# Reading antibody substitutions against FliT

The antibody Fv followed here covers a mostly helical surface of FliT, a flagellar protein from Burkholderiaceae. The patch runs along a helix, around a short turn flanked by acidic side chains, and onto a tyrosine just beyond.

Target sequence: MSHESLSRAYELTQAMNAAATEGDWLYAAELADKRSPLLMSLTADQTPDALATIRAILDIDAEIERIAQRGRDALMSDMHASMRRVEAVSFYQATGQL

Starting binder: VH: QVQLQESGPGLVKPSETLSLTCTVSGFSVSSHHLHWVRQAPGKGLEWLGVIMTGGSTDYNTPFTSRLTISVDTSKNQFSLKLSSVTAADTAVYYCARLSSSEPDHWGQGTLVTVSS VL: EIVLTQSPDFQSVTPKEKVTITCRASQSVVNLLHWYQQKPDQSPKLLIKHASELESGIPSRFSGSGSGTDFTLTINSLEAEDAATYYCQQRLSYPYTFGQGTKLEIK

Folding the sequences together gives this model.
């Protein structure tokens, strides 16, 4: 496994984070697909410098997941608010109050 | 056809609030991150902030205390309010949709002059 | 904040010549550096995305290169309609930032 493959994986990870920040999840997924074979080529034997780079990748992936969770939470809140409006209208109509 | 169009008063008095609206067509304001950028006469481009899908905002550091970006989904609009303006806030203001996987879309820009 | 410094600020150029504009970032922006063209009284127009990806409809005489901190926009055979101000922009992180601009004039 070459230093170039890990360095490229790191660059792709930074770009994935930028795409996630921008809300462009399709592009983030495309970058992840390009990154995947580079990560799959990693061996169990890694230098201290390579381990630091891998740790940095994992830290960025954790941040990407936090951004994704915030997006999912916002969507779920919108869905719950919409469902409550439907339920309130239904109860109002069913009780004959108008 | 994605379009963005700025509107609002072209003249604002110092210390008052600058208020602009960007009317969007061809997509929903709730489906994309939406940005404001400005350009003082004869100067470069300055990013002001973004309203993200889901409603969160991020503002450039000098504007965090004065800038509010908000969205009105029923009118398919998003807006900018900049409080306590001075002559330094005189600029052309652009709304924009910026994306890595899709083409850029910018409004045509609107000049706002801050003057007594 | 990531500062982008363009060079030169201004250049007077002859048609058909090759023009090179540089953008240096205060820290690595990977390849998340974009180039805009702006003509007087117009909104910015995206030319190059991700350092080197030419936008649809942009003439092939425009090209971009670089990664990390040093980037170049090249116009291989300048045409009269290329007289404009050019900006680099980074999209690695908020706040998004622009270079100060490079104004190209003909002759």
């Amino acid at each position: 496994m070459s230093h170039e493959s890990l360095s490229r994986a790191y660059e792709l990870t930074q770009a994935m984070n930028a795409a996630a920040t921008e809300g462009d999840w399709l592009y983030a997924a495309e970058l992840a697909d390009k990154r995947s074979p580079l990560l799959m080529s990693l061996t169990a034997d890694q230098t201290p410098d390579a381990l630091a780079t891998i740790r940095a990748i994992l830290d960025i992936d954790a941040e990407i997941e936090r951004i994704a969770q915030r997006g999912r939470d916002a969507l779920m809140s919108d869905m719950h608010a919409s469902m409550r409006r439907v339920e309130a209208v239904s109860f109002y109509q069913a009780t004959g109050q108008l | 056809q994605v379009q963005l169009q700025e509107s609002g008063p072209g003249l604002v008095k110092p210390s008052e609030t600058l208020s602009l609206t960007c009317t969007v067509s061809g997509f929903s304001v709730s489906s994309h991150h939406l940005h404001w950028v400005r350009q003082a006469p004869g100067k470069g481009l300055e990013w002001l902030g973004v309203i993200m899908t889901g409603g969160s905002t991020d503002y450039n550091t000098p504007f965090t205390s004065r800038l509010t970006i908000s969205v009105d989904t029923s009118k398919n609009q998003f807006s900018l309010k900049l409080s306590s303006v001075t002559a330094a806030d005189t600029a052309v203001y652009y709304c924009a949709r910026l994306s890595s996987s899709e083409p850029d879309h910018w409004g045509q820009g609107t000049l706002v002059t801050v003057s007594s | 904040e990531i500062v982008l410094t363009q060079s030169p600020d201004f250049q007077s150029v002859t048609p058909k010549e090759k023009v090179t504009i540089t953008c240096r970032a205060s820290q690595s922006v990977v390849n998340l550096l974009h180039w805009y063209q702006q003509k007087p009284d117009q909104s910015p127009k995206l030319l190059i995305k991700h350092a080197s990806e030419l936008e649809s409809g942009i003439p092939s005489r425009f090209s971009g290169s670089g990664s990390g901190t040093d980037f170049t926009l090249t116009i291989n055979s300048l045409e009269a309609e290329d007289a404009a101000t050019y900006y680099c922009q980074q999209r690695l992180s908020y706040p998004y930032t622009f270079g100060q601009g490079t104004k190209l004039e003909i002759k």

All structures and changes in binding described here are computed, not measured. Each chain is numbered sequentially, without an antibody numbering scheme. Binder residues are marked heavy or light; unmarked residues belong to the target.

Initially, heavy H33, heavy S100 and heavy S101 hydrogen-bond around the turn, from T21 to D24. The light chain rests against E11, Q14, A15, T21 and Y27. Each trial modifies the baseline, meaning the best design so far.

## Trial 1: heavy S56G/S101G

With heavy S56G/S101G in place, predicted binding stays about level, and the baseline stands. Heavy position 56 gives up only a glancing contact with R70. Heavy G101 keeps the backbone hydrogen bond to D24 but lacks serine's side-chain bond. At Y27, heavy S100 stops packing while light N31 gains a hydrogen bond, which may offset the losses.

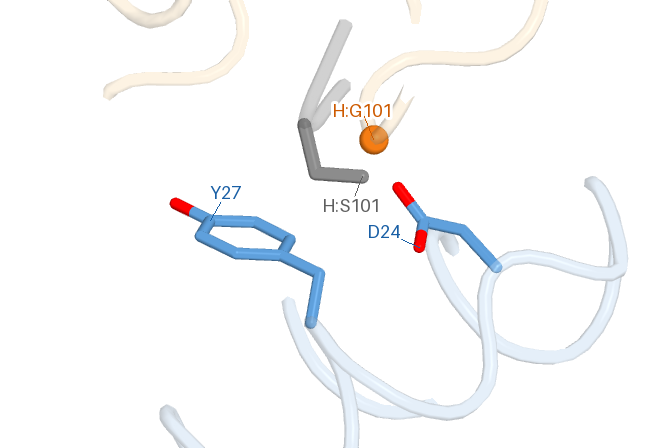
Heavy S101G near D24 and Y27, with the old side chain gray, the new one orange and target residues blue. These views use one predicted model apiece and draw its polar contacts as dashes; some don't hold up in repeat predictions, and the text doesn't count them.

## Trial 2: light R91D/L92Y

Carrying light R91D/L92Y, the binder is predicted to bind far less readily. In the baseline, light R91 grazes A18 and E22, and light L92 lies against Q14. The variant cannot be placed reliably. Aspartate near acidic E22 may be repelled, though the bulkier tyrosine could also contribute.

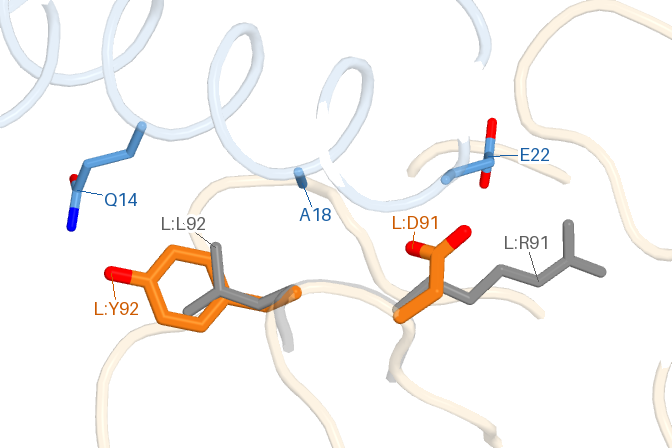
Light R91D/L92Y laid onto the earlier pose, with Q14, A18 and E22.

## Trial 3: heavy L98F/S100G

There is reason to expect that heavy L98F/S100G strengthens binding, and the pair joins the baseline. Heavy F98, like the leucine, only brushes E22. Heavy G100 keeps a backbone hydrogen bond to D24 but loses the bonding to E22 and packing on Y27. These contacts do not explain the gain.

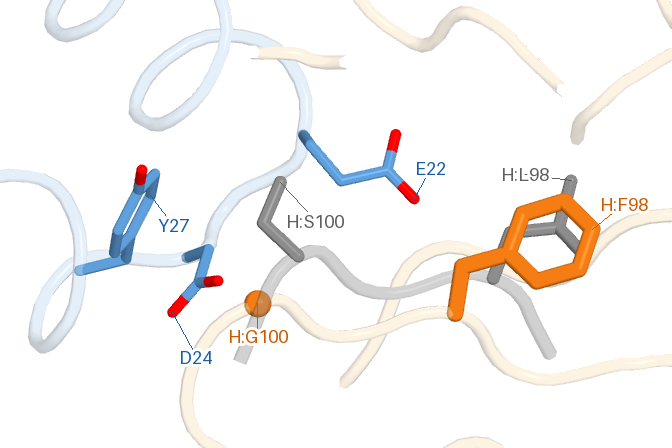
Heavy L98F/S100G beside E22, D24 and Y27.

## Trial 4: heavy H33Y and light A51T

With heavy H33Y and light A51T, predicted binding falls sharply. Heavy H33 hydrogen-bonds to the T21 backbone and sits against E22, whereas light A51 has no lasting contact. No dependable pose emerges for the variant. Tyrosine may fit poorly where the smaller histidine meets the turn.

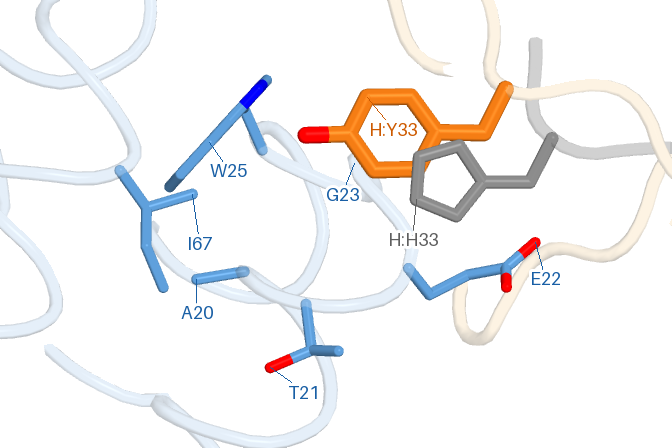
Heavy H33Y with target residues including T21, E22 and G23.

## Trial 5: heavy G100S and light N31P

Given heavy G100S and light N31P, the binder is expected to bind less readily. The serine adds a side-chain hydrogen bond to D24 and packs against D24 and Y27. Light P31 trades a hydrogen bond to Y27 for contact with A15, and other light residues gain contacts with E11 and Q14. Proline's constraint on the CDR-L1 backbone may outweigh these additions.

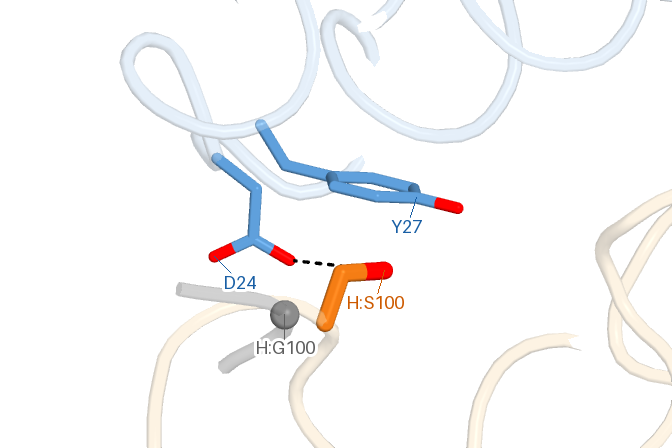
Heavy G100S beside D24 and Y27.

## Trial 6: heavy G54S and light S93D

Heavy G54S with light S93D is expected to weaken binding. Neither position holds a target contact before or after. Elsewhere, the heavy chain gains hydrogen bonds to G23 and D24 and packing on Y27, so the contacts leave the decline unexplained.

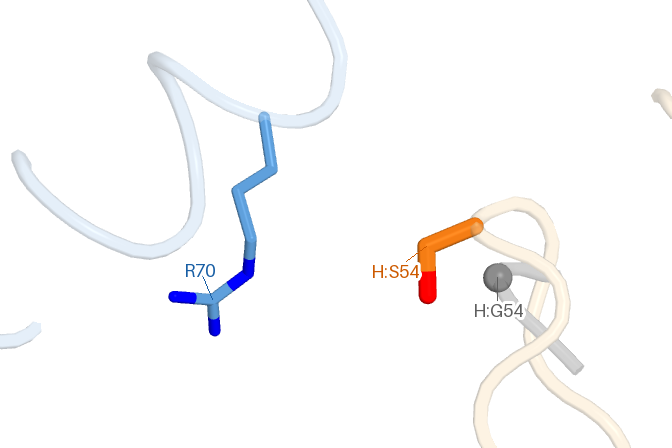
Heavy G54S shown with R70.

## Trial 7: heavy G54R and light E53A

With heavy G54R and light E53A, modelled binding drops steeply. Beforehand, heavy G54 makes no regular contact and light E53 only skims Y27; afterwards, the pose is uncertain. Repulsion between the new arginine and nearby R70 is one possible cause.

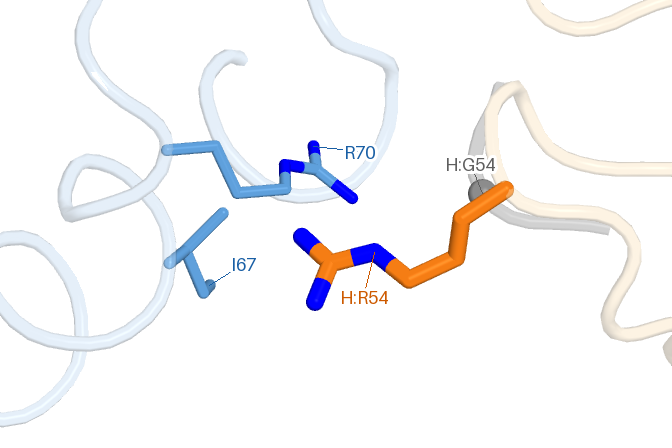
Heavy G54R laid onto the earlier pose, with I67 and R70.

## Trial 8: heavy S99K/G100S

Bearing heavy S99K/G100S, the binder is predicted to bind more readily, and both substitutions are kept. Heavy K99 packs against D24, which serine scarcely reached, and its positive charge plausibly suits this acidic turn. Restored heavy S100 retains the backbone bond to D24 and adds backbone and side-chain hydrogen bonds to E22. Either change could supply the gain.

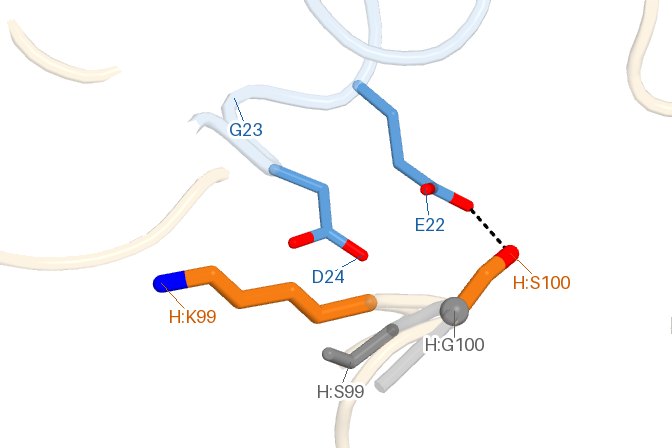
Heavy S99K/G100S with E22, G23 and D24, the old binder laid onto the new pose.

## Trial 9: heavy T53I and light L92N

Weaker binding is expected from heavy T53I with light L92N. Heavy position 53 stays out of regular contact. Light L92 grazes Q14 and A18, while asparagine grazes only A18. Losing a little nonpolar cover may matter, but the evidence is thin.

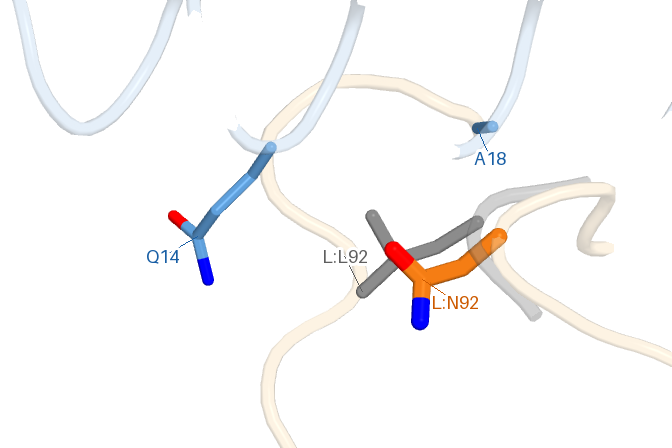
Light L92N beside Q14 and A18.

## Trial 10: light H50M/Y96N

With light H50M/Y96N in place, computed binding falls. Light H50 both packs against Y27 and hydrogen-bonds to it; methionine, lacking the ring nitrogens, preserves only the packing. Light N96 also loses tyrosine's faint contact with E22. The missing hydrogen bond is a plausible cause, though not an isolated one.

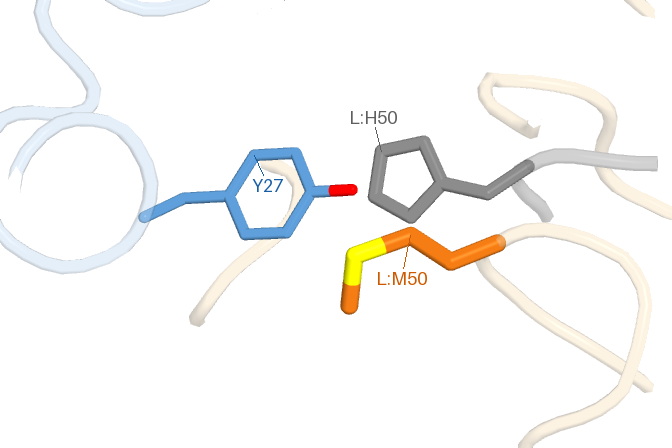
Light H50M beside Y27.

## Trial 11: heavy S101N and light Y94H

After heavy S101N and light Y94H, the binder is predicted to engage FliT less readily. Heavy N101 keeps its backbone bond to D24 but replaces the side-chain bond with packing on D24 and Y27. Light H94 still meets T21 without bonding to its backbone. Although light L92 gains packing on Q14, that seems too little to replace the hydroxyl groups' bonds.

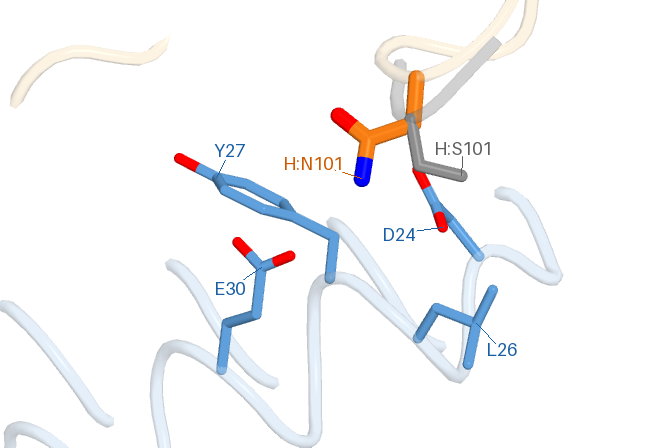
Heavy S101N with D24, L26, Y27 and E30.

## Trial 12: light V30K/Y96H

Light V30K/Y96H is expected to make binding much weaker. Light V30 normally rests on E11 and Q14, and light Y96 just reaches E22. The variant has no trustworthy pose, leaving the cause open. A lysine near a glutamate does not guarantee a gain, and compact valine may simply fit better.

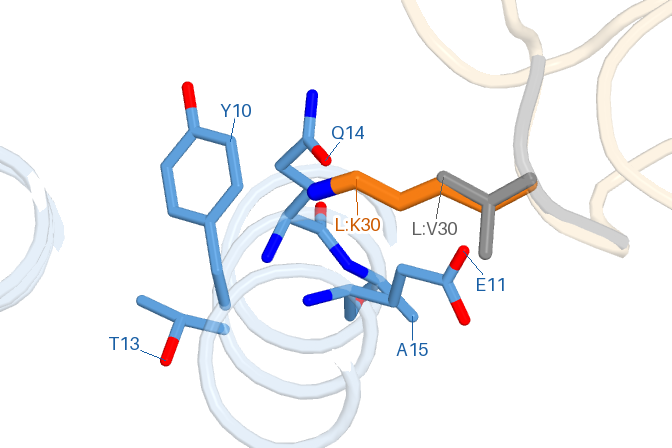
Light V30K laid onto the earlier pose, with residues including E11, Q14 and A15.

## Trial 13: heavy T53I/K99N

With heavy T53I/K99N, predicted binding declines. Heavy I53 newly packs against L75, heavy N99 touches E22 as well as D24, and heavy H32 and heavy E102 gain polar contacts with R85. Losing the positive charge beside D24 may outweigh all this, although heavy T53I also accompanies the decline in trial 9.

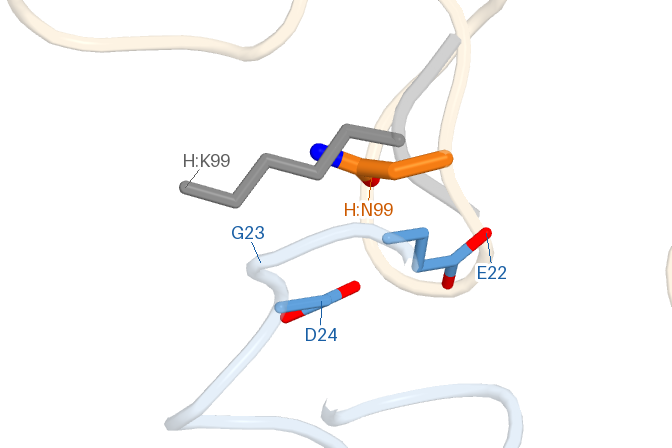
Heavy K99N beside E22, G23 and D24.

## Trial 14: heavy G54D and light N31F

Carrying heavy G54D and light N31F, the binder is predicted to bind more readily and becomes the baseline. Where glycine merely brushed A74, heavy D54 forms a salt bridge with R70. Light N31 had no persistent contact in the preceding baseline, whereas phenylalanine covers A15, whose small side chain leaves room for a ring. Both changes plausibly help.

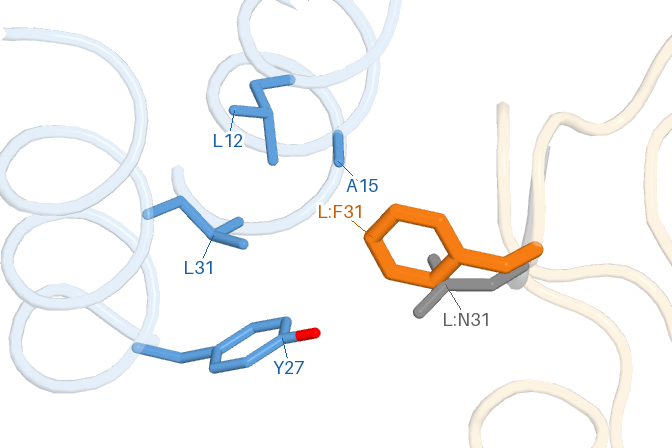
Light N31F with L12, A15, Y27 and L31.

## Trial 15: heavy S100D and light Y94F

There is reason to expect far weaker binding from heavy S100D with light Y94F. Heavy D100 loses serine's hydrogen bonds to E22 and D24 and hardly reaches D24, probably because the acids repel. Light F94 still packs against T21 but has no hydroxyl to bond to its backbone.

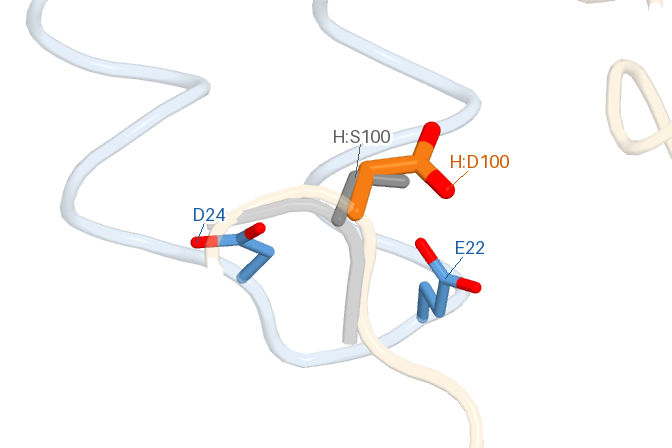
Heavy S100D beside E22 and D24.

## Trial 16: heavy H33R and light Y94I

With heavy H33R and light Y94I, predicted binding falls a long way. Arginine keeps the bond to the T21 backbone, but its packing shifts from E22 and G23 to T21 and E22. Light I94 loses tyrosine's hydrogen bond and most of its contact with T21. Together they seem to loosen the fit around the turn.

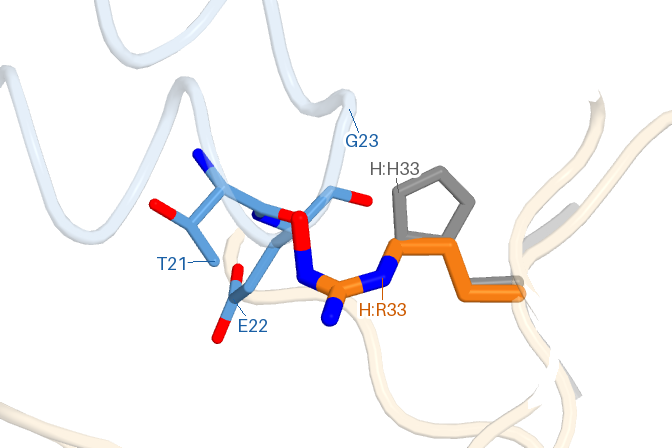
Heavy H33R beside T21, E22 and G23.

## Trial 17: heavy K99D and light L32I

Given heavy K99D and light L32I, the binder is expected to bind much less readily. Light I32 rests on A15 just as leucine does. Heavy D99, however, replaces lysine's packing with a negative charge close to D24, and heavy S100 loses its backbone bond to E22. Repulsion is the likelier explanation.

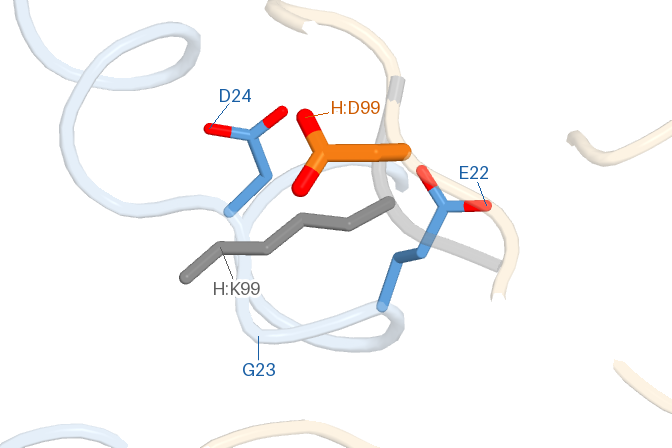
Heavy K99D beside E22, G23 and D24.

## The resulting design

The best design overall comes from trial 14. It carries heavy G54D/L98F/S99K and light N31F, with heavy position 100 back at serine. It is predicted to bind far better than the start, and its interface is modelled with confidence.

Final binder: VH: QVQLQESGPGLVKPSETLSLTCTVSGFSVSSHHLHWVRQAPGKGLEWLGVIMTDGSTDYNTPFTSRLTISVDTSKNQFSLKLSSVTAADTAVYYCARFKSSEPDHWGQGTLVTVSS VL: EIVLTQSPDFQSVTPKEKVTITCRASQSVVFLLHWYQQKPDQSPKLLIKHASELESGIPSRFSGSGSGTDFTLTINSLEAEDAATYYCQQRLSYPYTFGQGTKLEIK

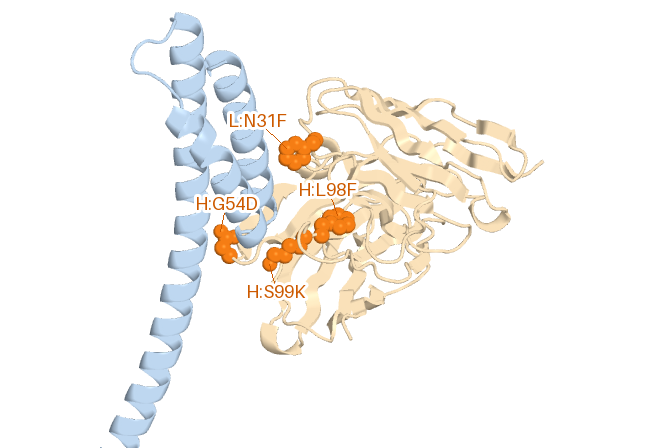
The whole final complex, with the target pale blue, the binder pale orange and side chains that differ from the start as orange spheres.

## What this surface wants from a binder

Because the substitutions come in pairs, preferences at single positions remain inferences. Around the turn from T21 to D24, the predictions favor hydrogen bonding supported by positive charge. Heavy H33 and light Y94 bond to the T21 backbone, heavy K99 lies against D24, and light R91 forms a salt bridge with E22. Heavy positions 100 and 101 suit small residues: serine supplies side-chain bonds, though glycine appears tolerated.

Along the helix, the predictions favor nonpolar side chains at light positions 30, 31, 32 and 92, covering E11, Q14 and A15. They also favor histidine at light position 50 against Y27, and an acid at heavy position 54 facing R70. Heavy F98 is retained without a clear contact role.

The predictions argue against acids at heavy positions 99 and 100 or light position 91, arginine at heavy position 54, larger replacements for heavy H33, and loss of the light Y94 hydroxyl. On this surface, matched charges and well-placed hydrogen bonds appear to matter more than simply adding contacts.